# Nanobody substitutions against a Bacteroidota transcriptional regulator

The target is a transcriptional regulator from Bacteroidota, possibly a single domain of it.

Target sequence: MKAVFIIFNQAITNKVEKALELAQIKGFSKWNEMVGAGSNEGEPHLGTHVWPSLNSGIFTVLEDEKVKTLLNLIEQINNIAEAQGIHAFVWNIETMV

Starting nanobody, numbered sequentially and serving as the first reference: EVQLVESGGGLVQPGGSLRLSCAASGSTSGINLRAWYRQAPGKGRELVAGIINDDFLLYADSVKGRFTISRDNAKNTLYLQMNSLRPEDTAVYYCAFKDLRVPPRSGYDYWGQGTLVTVSS

Structure prediction before any mutation:
Amino acid sequence: MKAVFIIFNQAITNKVEKALELAQIKGFSKWNEMVGAGSNEGEPHLGTHVWPSLNSGIFTVLEDEKVKTLLNLIEQINNIAEAQGIHAFVWNIETMV
Amino acid sequence: EVQLVESGGGLVQPGGSLRLSCAASGSTSGINLRAWYRQAPGKGRELVAGIINDDFLLYADSVKGRFTISRDNAKNTLYLQMNSLRPEDTAVYYCAFKDLRVPPRSGYDYWGQGTLVTVSS
């Protein structure tokens, strides 16, 4: 199982959500109106920066096959819609409840 | 209520072509996501291609450059042109429709019953 976090311009939310549906992803959490940059300053291994414009974030937990499908769709959206700035981050999950 | 009926499947040799159709009956007002999925024996249903609204086309990696999704609004029909077919494209192909703007329920609203495509020499 992997965790996926996607940060994108709030204006393209409907394209990102449709990509989730195409990949048959049912469960996710979404944050809107993300402003400012913000890795926690004391964390050296992964600095996730909030981009300065209004962004949204999506978090979901997926099997590897769905991760590959989702990342492929996001790449196509980036290329076709000129939606520069869709970023996806993927982690392994060691334990879940 | 919308009903989806796929057609155009069949037996074809490797390298051949087929065109699948998905005819929708009933009102499709509000549908803004249309897709083709396939299910090979012993595997889960996987995405083949999708259309967001009328102009944003997305493809699975395995079919890019070989398959083309399109639609005809006047005929309320979704198409999948499949070229350069390979044995691994053998599957039951399904169309699915969804309204993502104001959905009454989650998931795809409508699925077809499927059409079999067999690619074999």
């Amino acid at each position: 199982m992997k965790a996926v976090f996607i940060i994108f311009n709030q204006a393209i939310t409907n394209k990102v959500e449709k990509a989730l549906e195409l990949a048959q992803i049912k469960g996710f959490s979404k944050w809107n109106e993300m402003v400012g940059a913000g890795s926690n300053e004391g964390e050296p291994h992964l600095g996730t920066h909030v981009w300065p414009s209004l962004n949204s974030g999506i978090f979901t937990v997926l099997e590897d096959e769905k991760v590959k499908t989702l990342l492929n769709l996001i790449e196509q959206i980036n290329n076709i819609a000129e939606a520069q700035g869709i970023h996806a981050f993927v982690w392994n999950i060691e334990t879940m409840v | 209520e919308v009903q989806l009926v796929e057609s155009g499947g069949g037996l074809v040799q490797p390298g051949g072509s087929l065109r699948l159709s998905c005819a929708a009956s009933g009102s499709t007002s509000g549908i803004n996501l249309r897709a083709w999925y396939r299910q090979a024996p012993g595997k889960g249903r996987e995405l083949v291609a999708g259309i967001i609204n009328d102009d944003f086309l997305l493809y699975a990696d395995s079919v890019k450059g070989r398959f083309t999704i399109s639609r005809d609004n006047a005929k309320n029909t979704l198409y999948l042109q499949m070229n350069s077919l390979r044995p691994e494209d053998t599957a039951v192909y399904y169309c699915a429709f969804k309204d993502l703007r104001v959905p009454p329920r989650s998931g795809y609203d409508y699925w077809g019953q499927g059409t079999l495509v067999t690619v074999s020499s």

Nothing here is measured: all structures and effects on binding are computed predictions.

## Trial 1

What happens when the binder's Leu57, in CDR2, is changed to Ala?

Prediction: The substitution is expected to reduce affinity sharply. Leu57 only grazes the target's Gln76 and Ile80, yet with Ala the binder cannot be placed reliably. Such light contact does not explain the loss. The leucine may instead support the shape of CDR2, where its neighbors Phe56 and Leu58 lie against the target. The starting design remains the reference.

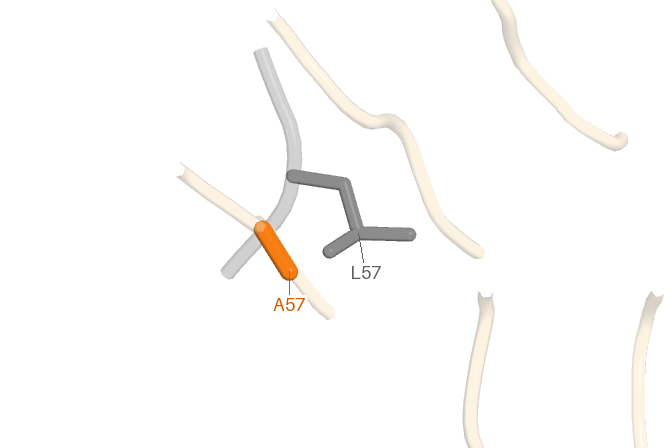
Leu57 to Ala, with the old side chain gray and the new one orange; target residues, blue in these close-ups, are too distant to appear here. Only one of the repeated predictions is pictured each time, with dashes for its possible hydrogen bonds; the text follows the consensus of the predictions, so the two can differ.

## Trial 2

How does the binder fare with Tyr108 to Lys in CDR3?

Prediction: This is predicted to be damaging. Tyr108 brushes the target's Glu21 and Leu22. Lysine could in principle pair with that glutamate, but it makes no lasting contact, and the binder adopts a different pose. The flat ring may provide support that a flexible, charged chain cannot. Tyr108 stays.

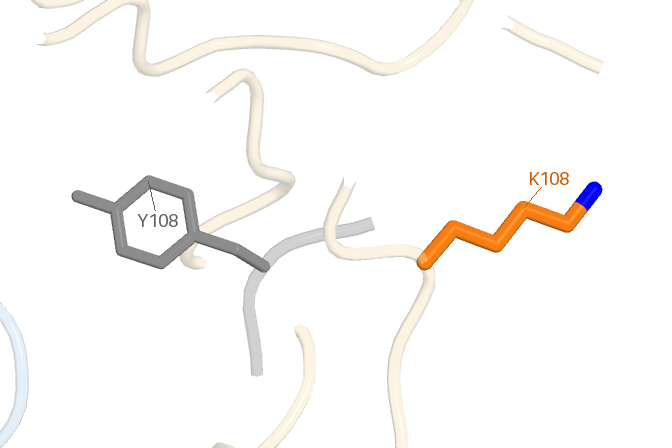
Tyr108 to Lys, with no target residue near enough to draw.

## Trial 3

What is the effect of Tyr59 to Trp in the binder's CDR2?

Prediction: A large drop in affinity is expected. Tyr59 hydrogen-bonds through its backbone to the target's Asn72 and Gln76, whereas the Trp variant has no dependable pose. Tryptophan has the same backbone groups, so its bulkier double ring probably disturbs how this segment sits. The reference is unchanged.

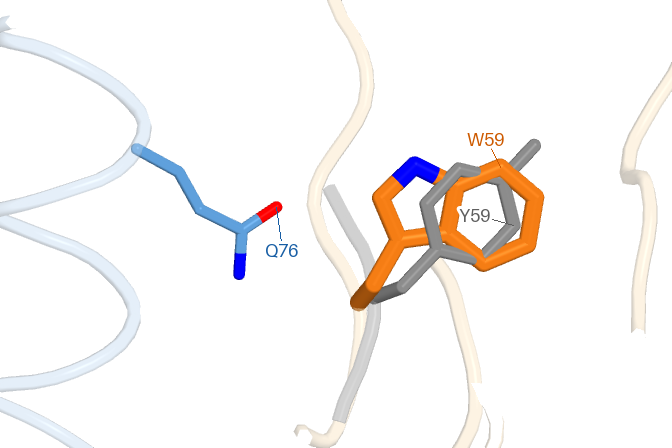
Tyr59 to Trp, overlaid on the reference pose beside the target's Gln76.

## Trial 4

What follows from Tyr108 to Asn in the binder's CDR3?

Prediction: The substitution is predicted to be severely damaging, more so than lysine. The tyrosine's light touch on the target's Glu21 and Leu22 gives way to a complex with no reliable arrangement. Both replacements so far remove a ring, which suggests a role in organizing CDR3 beyond its slight contact with the target. Tyr108 is retained.

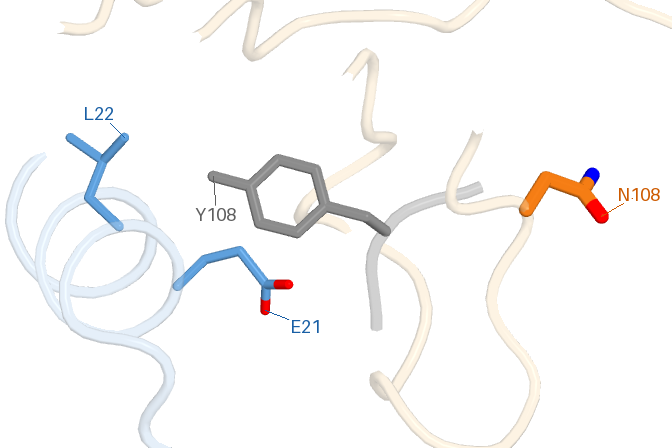
Tyr108 to Asn, overlaid on the reference pose near the target's Glu21 and Leu22.

## Trial 5

How does Leu33 to Arg, in the binder's CDR1, affect binding?

Prediction: Affinity is expected to fall steeply. Leu33 rests against Glu21 and Leu22 on a target helix, and with Arg no convincing pose emerges. Although a positive charge near Glu21 looks attractive, the site probably needs a compact nonpolar group against Leu22, and arginine is long and costly to bury. Leu33 stays.

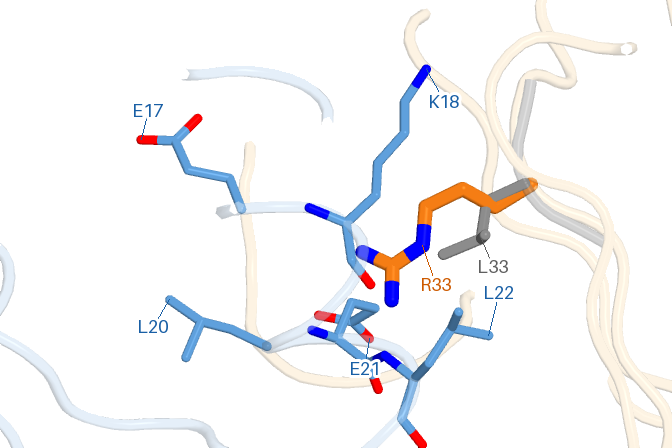
Leu33 to Arg, overlaid on the reference pose among the target's Glu17, Lys18, Leu20, Glu21 and Leu22.

## Trial 6

What does Asn32 to Glu do in the binder's CDR1?

Prediction: It is expected to enhance affinity greatly. Asn32 only skims the target's Lys18, while the longer, negatively charged Glu32 forms a salt bridge with it. CDR2 gains contacts too: the binder's Ile52 now lies against the target's Lys15, and its Asn53 hydrogen-bonds to the target's Asn14. The charge pair plausibly draws both loops toward this lysine-bearing helix. This design becomes the reference.

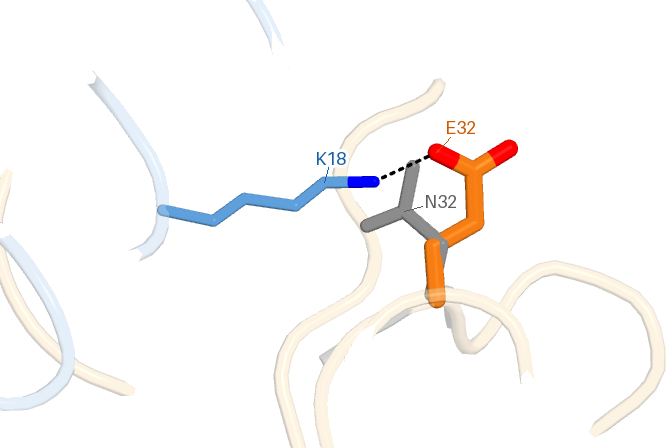
Asn32 to Glu, beside the target's Lys18.

## Trial 7

What comes of Tyr108 to His in the binder's CDR3?

Prediction: Histidine is predicted to be tolerated, with little change in affinity. It does not keep the tyrosine's faint contact with the target's Glu21 and Leu22. Elsewhere, the binder's Glu32 gains packing against Lys18, while its Ile52 and Leu58 lose contact with the target's Lys15 and Ile77, respectively.

Histidine retains an aromatic ring, which fits a structural role for this position, although Lys and Asn were tried on an earlier reference. The substitution is not carried forward.

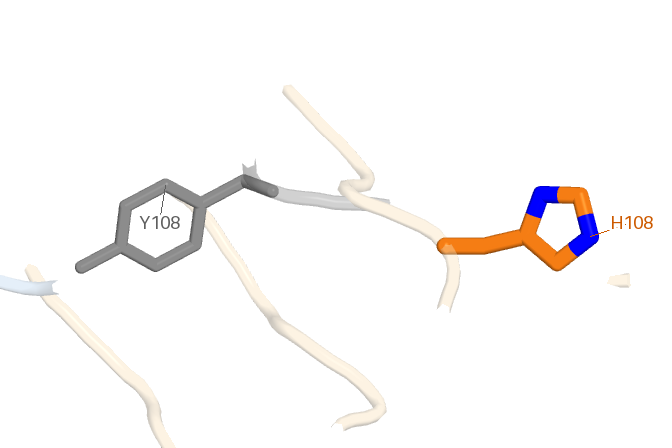
Tyr108 to His, with no target residue within drawing range.

## Trial 8

How does the binder respond to Tyr59 to Ile in CDR2?

Prediction: A heavy loss of affinity is expected. The backbone hydrogen bonds to the target's Asn72 and Gln76 disappear. The binder's Ile52 also leaves the target's Lys15, and its Leu58 leaves Ile77. A likely repulsion between the binder's Glu46 and the target's Glu65 goes away, but evidently does not compensate. Isoleucine branches close to the backbone and lacks a ring, so it may hold this segment differently. Tyr59 remains.

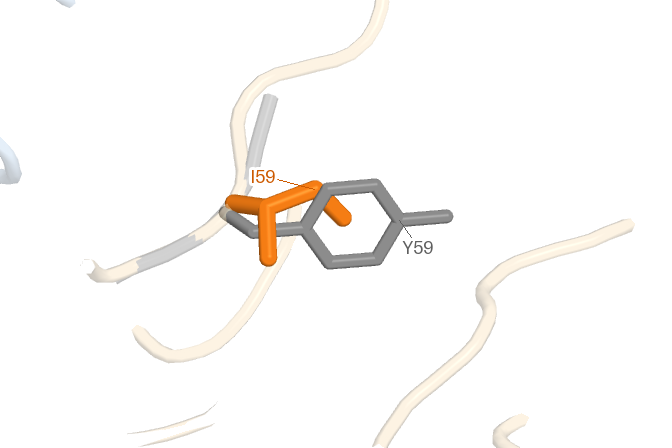
Tyr59 to Ile, with no target residue close enough to show.

## Trial 9

What is the outcome of Leu33 to Phe in the binder's CDR1?

Prediction: This is predicted to be highly damaging. Leucine fits against the target's Glu21 and Leu22, but the Phe variant finds no trustworthy pose. Nonpolar character alone is therefore not enough. As with arginine, the side chain is probably too large for the space. The reference keeps Leu33.

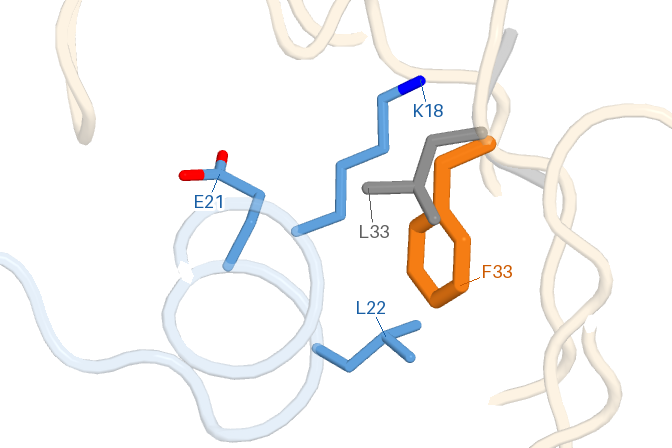
Leu33 to Phe, overlaid on the reference pose near the target's Lys18, Glu21 and Leu22.

## Trial 10

What happens with Leu33 to Asn in the binder's CDR1?

Prediction: Asparagine is expected to reduce affinity substantially. It contacts the target's Lys18 instead of Glu21 and Leu22, and the pose shifts. Its branched shape resembles leucine's, but a polar amide is a poor partner for Leu22. Together, the three replacements suggest that position 33 needs both modest size and a nonpolar surface. Leu33 is kept.

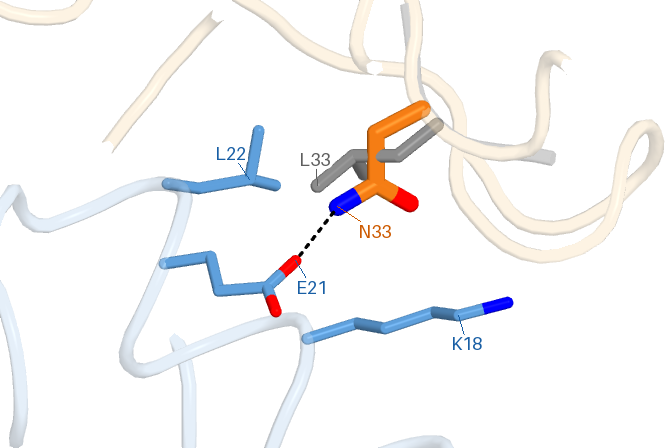
Leu33 to Asn, with the target's Lys18, Glu21 and Leu22.

## Trial 11

How does Asn53 to Asp, in the binder's CDR2, change binding?

Prediction: The substitution is predicted to be advantageous. Asn53 hydrogen-bonds to the target's Asn14 and Lys18, whereas Asp53 forms salt bridges with both Lys15 and Lys18. The binder's Glu32 also gains packing against Lys18, though its Ile52 loses contact with Lys15. Since Asn and Asp are nearly the same shape, the benefit probably comes from placing a negative charge by two lysines one helical turn apart. Asp53 joins Glu32 in the new reference.

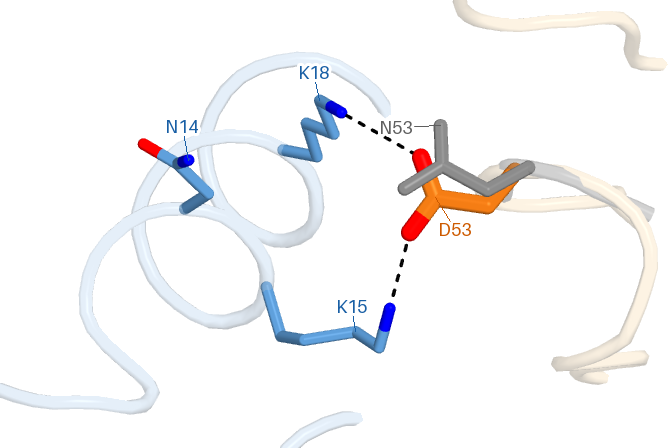
Asn53 to Asp, with the target's Asn14, Lys15 and Lys18.

## Trial 12

What results from Asp53 to Ser at the same binder position?

Prediction: Affinity is expected to drop sharply. Both salt bridges, to the target's Lys15 and Lys18, are lost; Ser53 holds no persistent contact, and the binder sits in a different pose. Neutral Asn could still hydrogen-bond here, so serine probably lacks reach as well as charge. Asp53 stays.

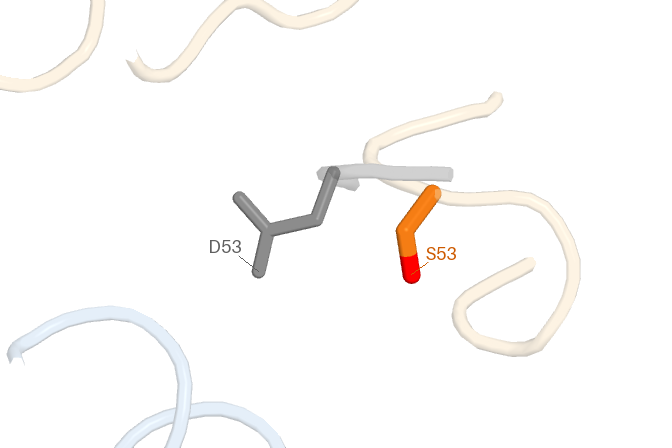
Asp53 to Ser, with no target residue near enough to appear.

## Trial 13

What does Ser106 to Gly do in the binder's CDR3?

Prediction: It is predicted to be tolerated, leaving affinity about the same. Neither residue makes a consistent contact with the target. Removing the small side chain gives the backbone more freedom, which appears to matter little at this spot. The reference retains Ser106.

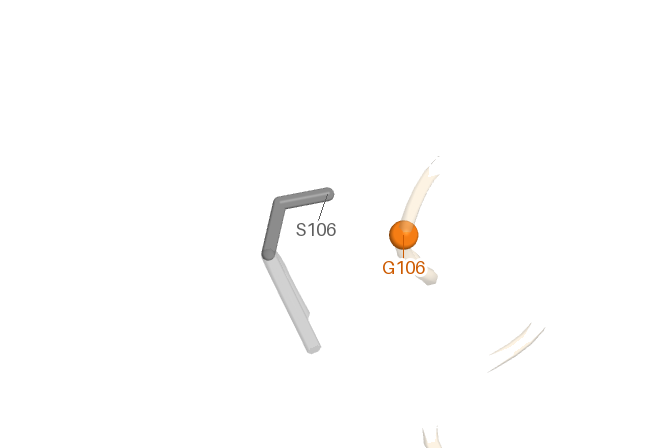
Ser106 to Gly, with no target residue in drawing range.

## Trial 14

How does the binder fare with Tyr59 to Phe in CDR2?

Prediction: Essentially no change in affinity is expected. Phe59 preserves the backbone hydrogen bonds to the target's Asn72 and Gln76, and the only loss is the packing of the binder's Glu32 against Lys18. The tyrosine hydroxyl thus seems dispensable. Set beside Trp and Ile, this result suggests that a single six-membered ring best positions the backbone. With no clear gain, Tyr59 stays.

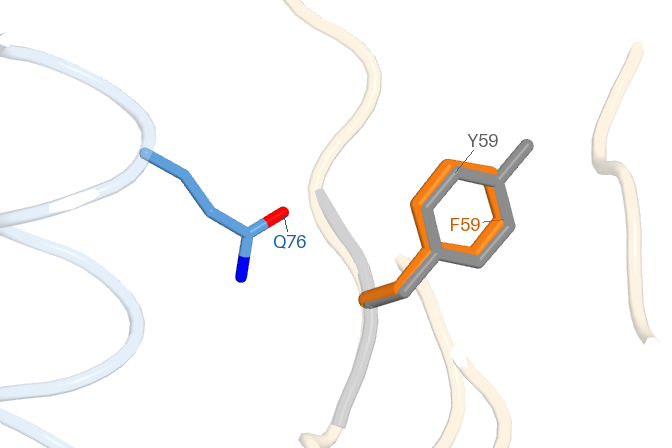
Tyr59 to Phe, beside the target's Gln76.

## Trial 15

What is the effect of Leu100 to Tyr in the binder's CDR3?

Prediction: Tyrosine is expected to enhance affinity. Leu100 lies against the target's Glu21, while Tyr100 rests on Lys18, where a broad ring can cover the lysine's hydrocarbon chain.

The binder's framework Tyr37 gains a hydrogen bond to the backbone of the target's Glu21. Its Ile52 and Leu58 gain contact with the target's Lys15 and Leu22, respectively, though Glu32 loses its packing against Lys18. The benefit may therefore reflect better seating along the whole helix. Tyr100 is carried forward in the new reference.

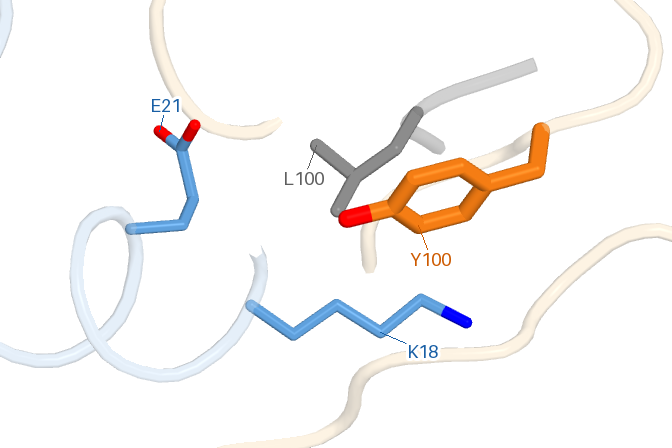
Leu100 to Tyr, with the target's Lys18 and Glu21.

## Trial 16

What follows from Leu58 to Ser in the binder's CDR2?

Prediction: This is predicted to be damaging. Leu58 nestles among the target's Leu22, Leu73, Gln76 and Ile77, a mostly nonpolar patch spanning two helices. Ser58 makes only glancing contact with the first three, and the binder's Phe56 trades contact with the target's Ala81 for Gln76. A small polar side chain probably leaves the patch underfilled. Leu58 remains.

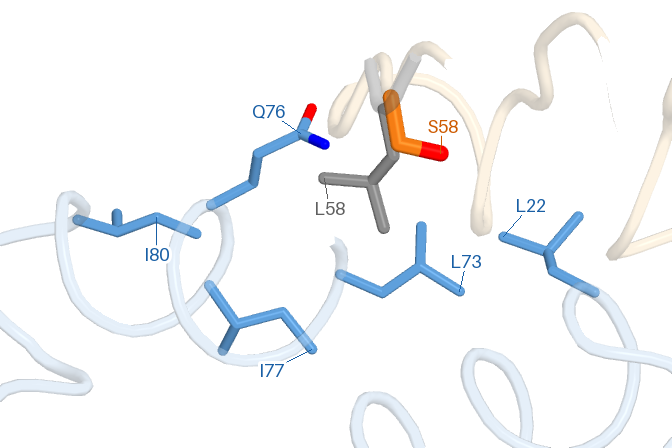
Leu58 to Ser, among the target's Leu22, Leu73, Gln76, Ile77 and Ile80.

## Trial 17

How does Gly50 to Arg, in the binder's CDR2, affect binding?

Prediction: A severe reduction in affinity is expected. Gly50 lies just within reach of the target's Leu22, and the Arg variant cannot be placed with confidence. Having no side chain, glycine probably leaves room for the target helix, which a long, charged residue would crowd. Gly50 is kept.

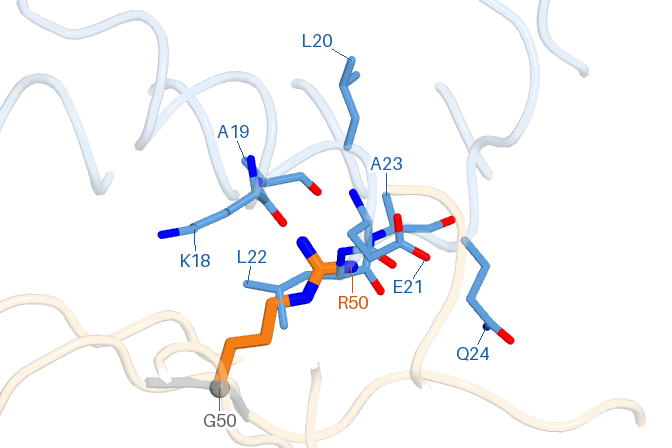
Gly50 to Arg, overlaid on the reference pose beside the target's residues Lys18 through Gln24.

## Trial 18

What comes of Asp55 to Pro in the binder's CDR2?

Prediction: Proline is predicted to be tolerated, with affinity roughly unchanged. Asp55 forms a salt bridge with the target's Lys15, whereas Pro55 has no stable target contact, and the binder's Leu58 also loses contact with Leu22. These losses do not explain the neutral outcome. Perhaps Asp53 satisfies Lys15 well enough, or proline suits the loop's turn. The reference keeps Asp55.

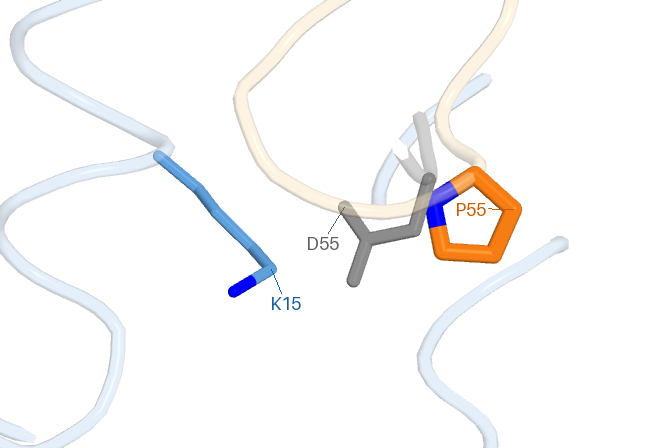
Asp55 to Pro, near the target's Lys15.

## The resulting design

The best design overall is the one from trial 15, combining Asn32 to Glu, Asn53 to Asp and Leu100 to Tyr. Its interface is modelled with confidence, and it is expected to bind much more strongly than the starting nanobody.

Final sequence: EVQLVESGGGLVQPGGSLRLSCAASGSTSGIELRAWYRQAPGKGRELVAGIIDDDFLLYADSVKGRFTISRDNAKNTLYLQMNSLRPEDTAVYYCAFKDYRVPPRSGYDYWGQGTLVTVSS

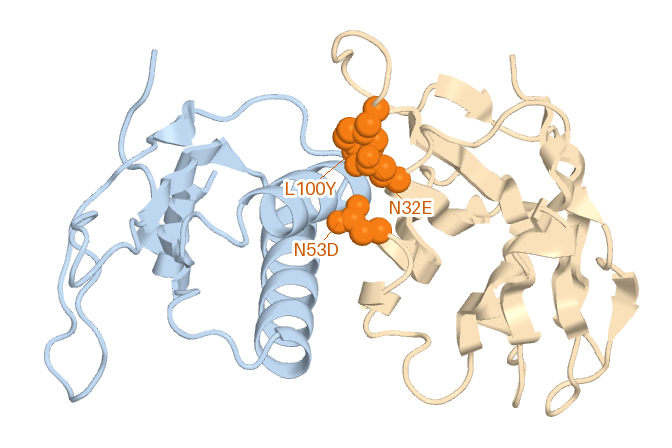
The whole final complex, with the target pale blue, the binder pale orange and the side chains that differ from the start as orange spheres.

## What this target wants from a binder

The predictions favor acidic side chains facing the target's Lys15 and Lys18. The binder's Glu32 pairs with Lys18 and Asp53 with both lysines, while Tyr100 adds a ring against Lys18. The salt bridge from Asp55 appears less important.

They also favor well-fitted nonpolar groups around the target's Leu22 and the helix bearing Leu73, Ile77 and Ile80. Leucine suits binder positions 33 and 58. The binder's Leu47, Ile52 and Phe56 add to this surface, and its Tyr37, Arg45, Lys64 and Gly107 supply hydrogen bonds, though none of these was varied. Binder position 59 favors Tyr or Phe, which preserve the backbone bonds to the target's Asn72 and Gln76.

The predictions argue against large or polar replacements at binder position 33, Arg at 50, Ser at 53 or 58, and Trp or Ile at 59. They also caution against treating light contact as freedom to change a residue: Leu57 is preferred over Ala, and position 108 favors a ring, Tyr or His, over Lys or Asn.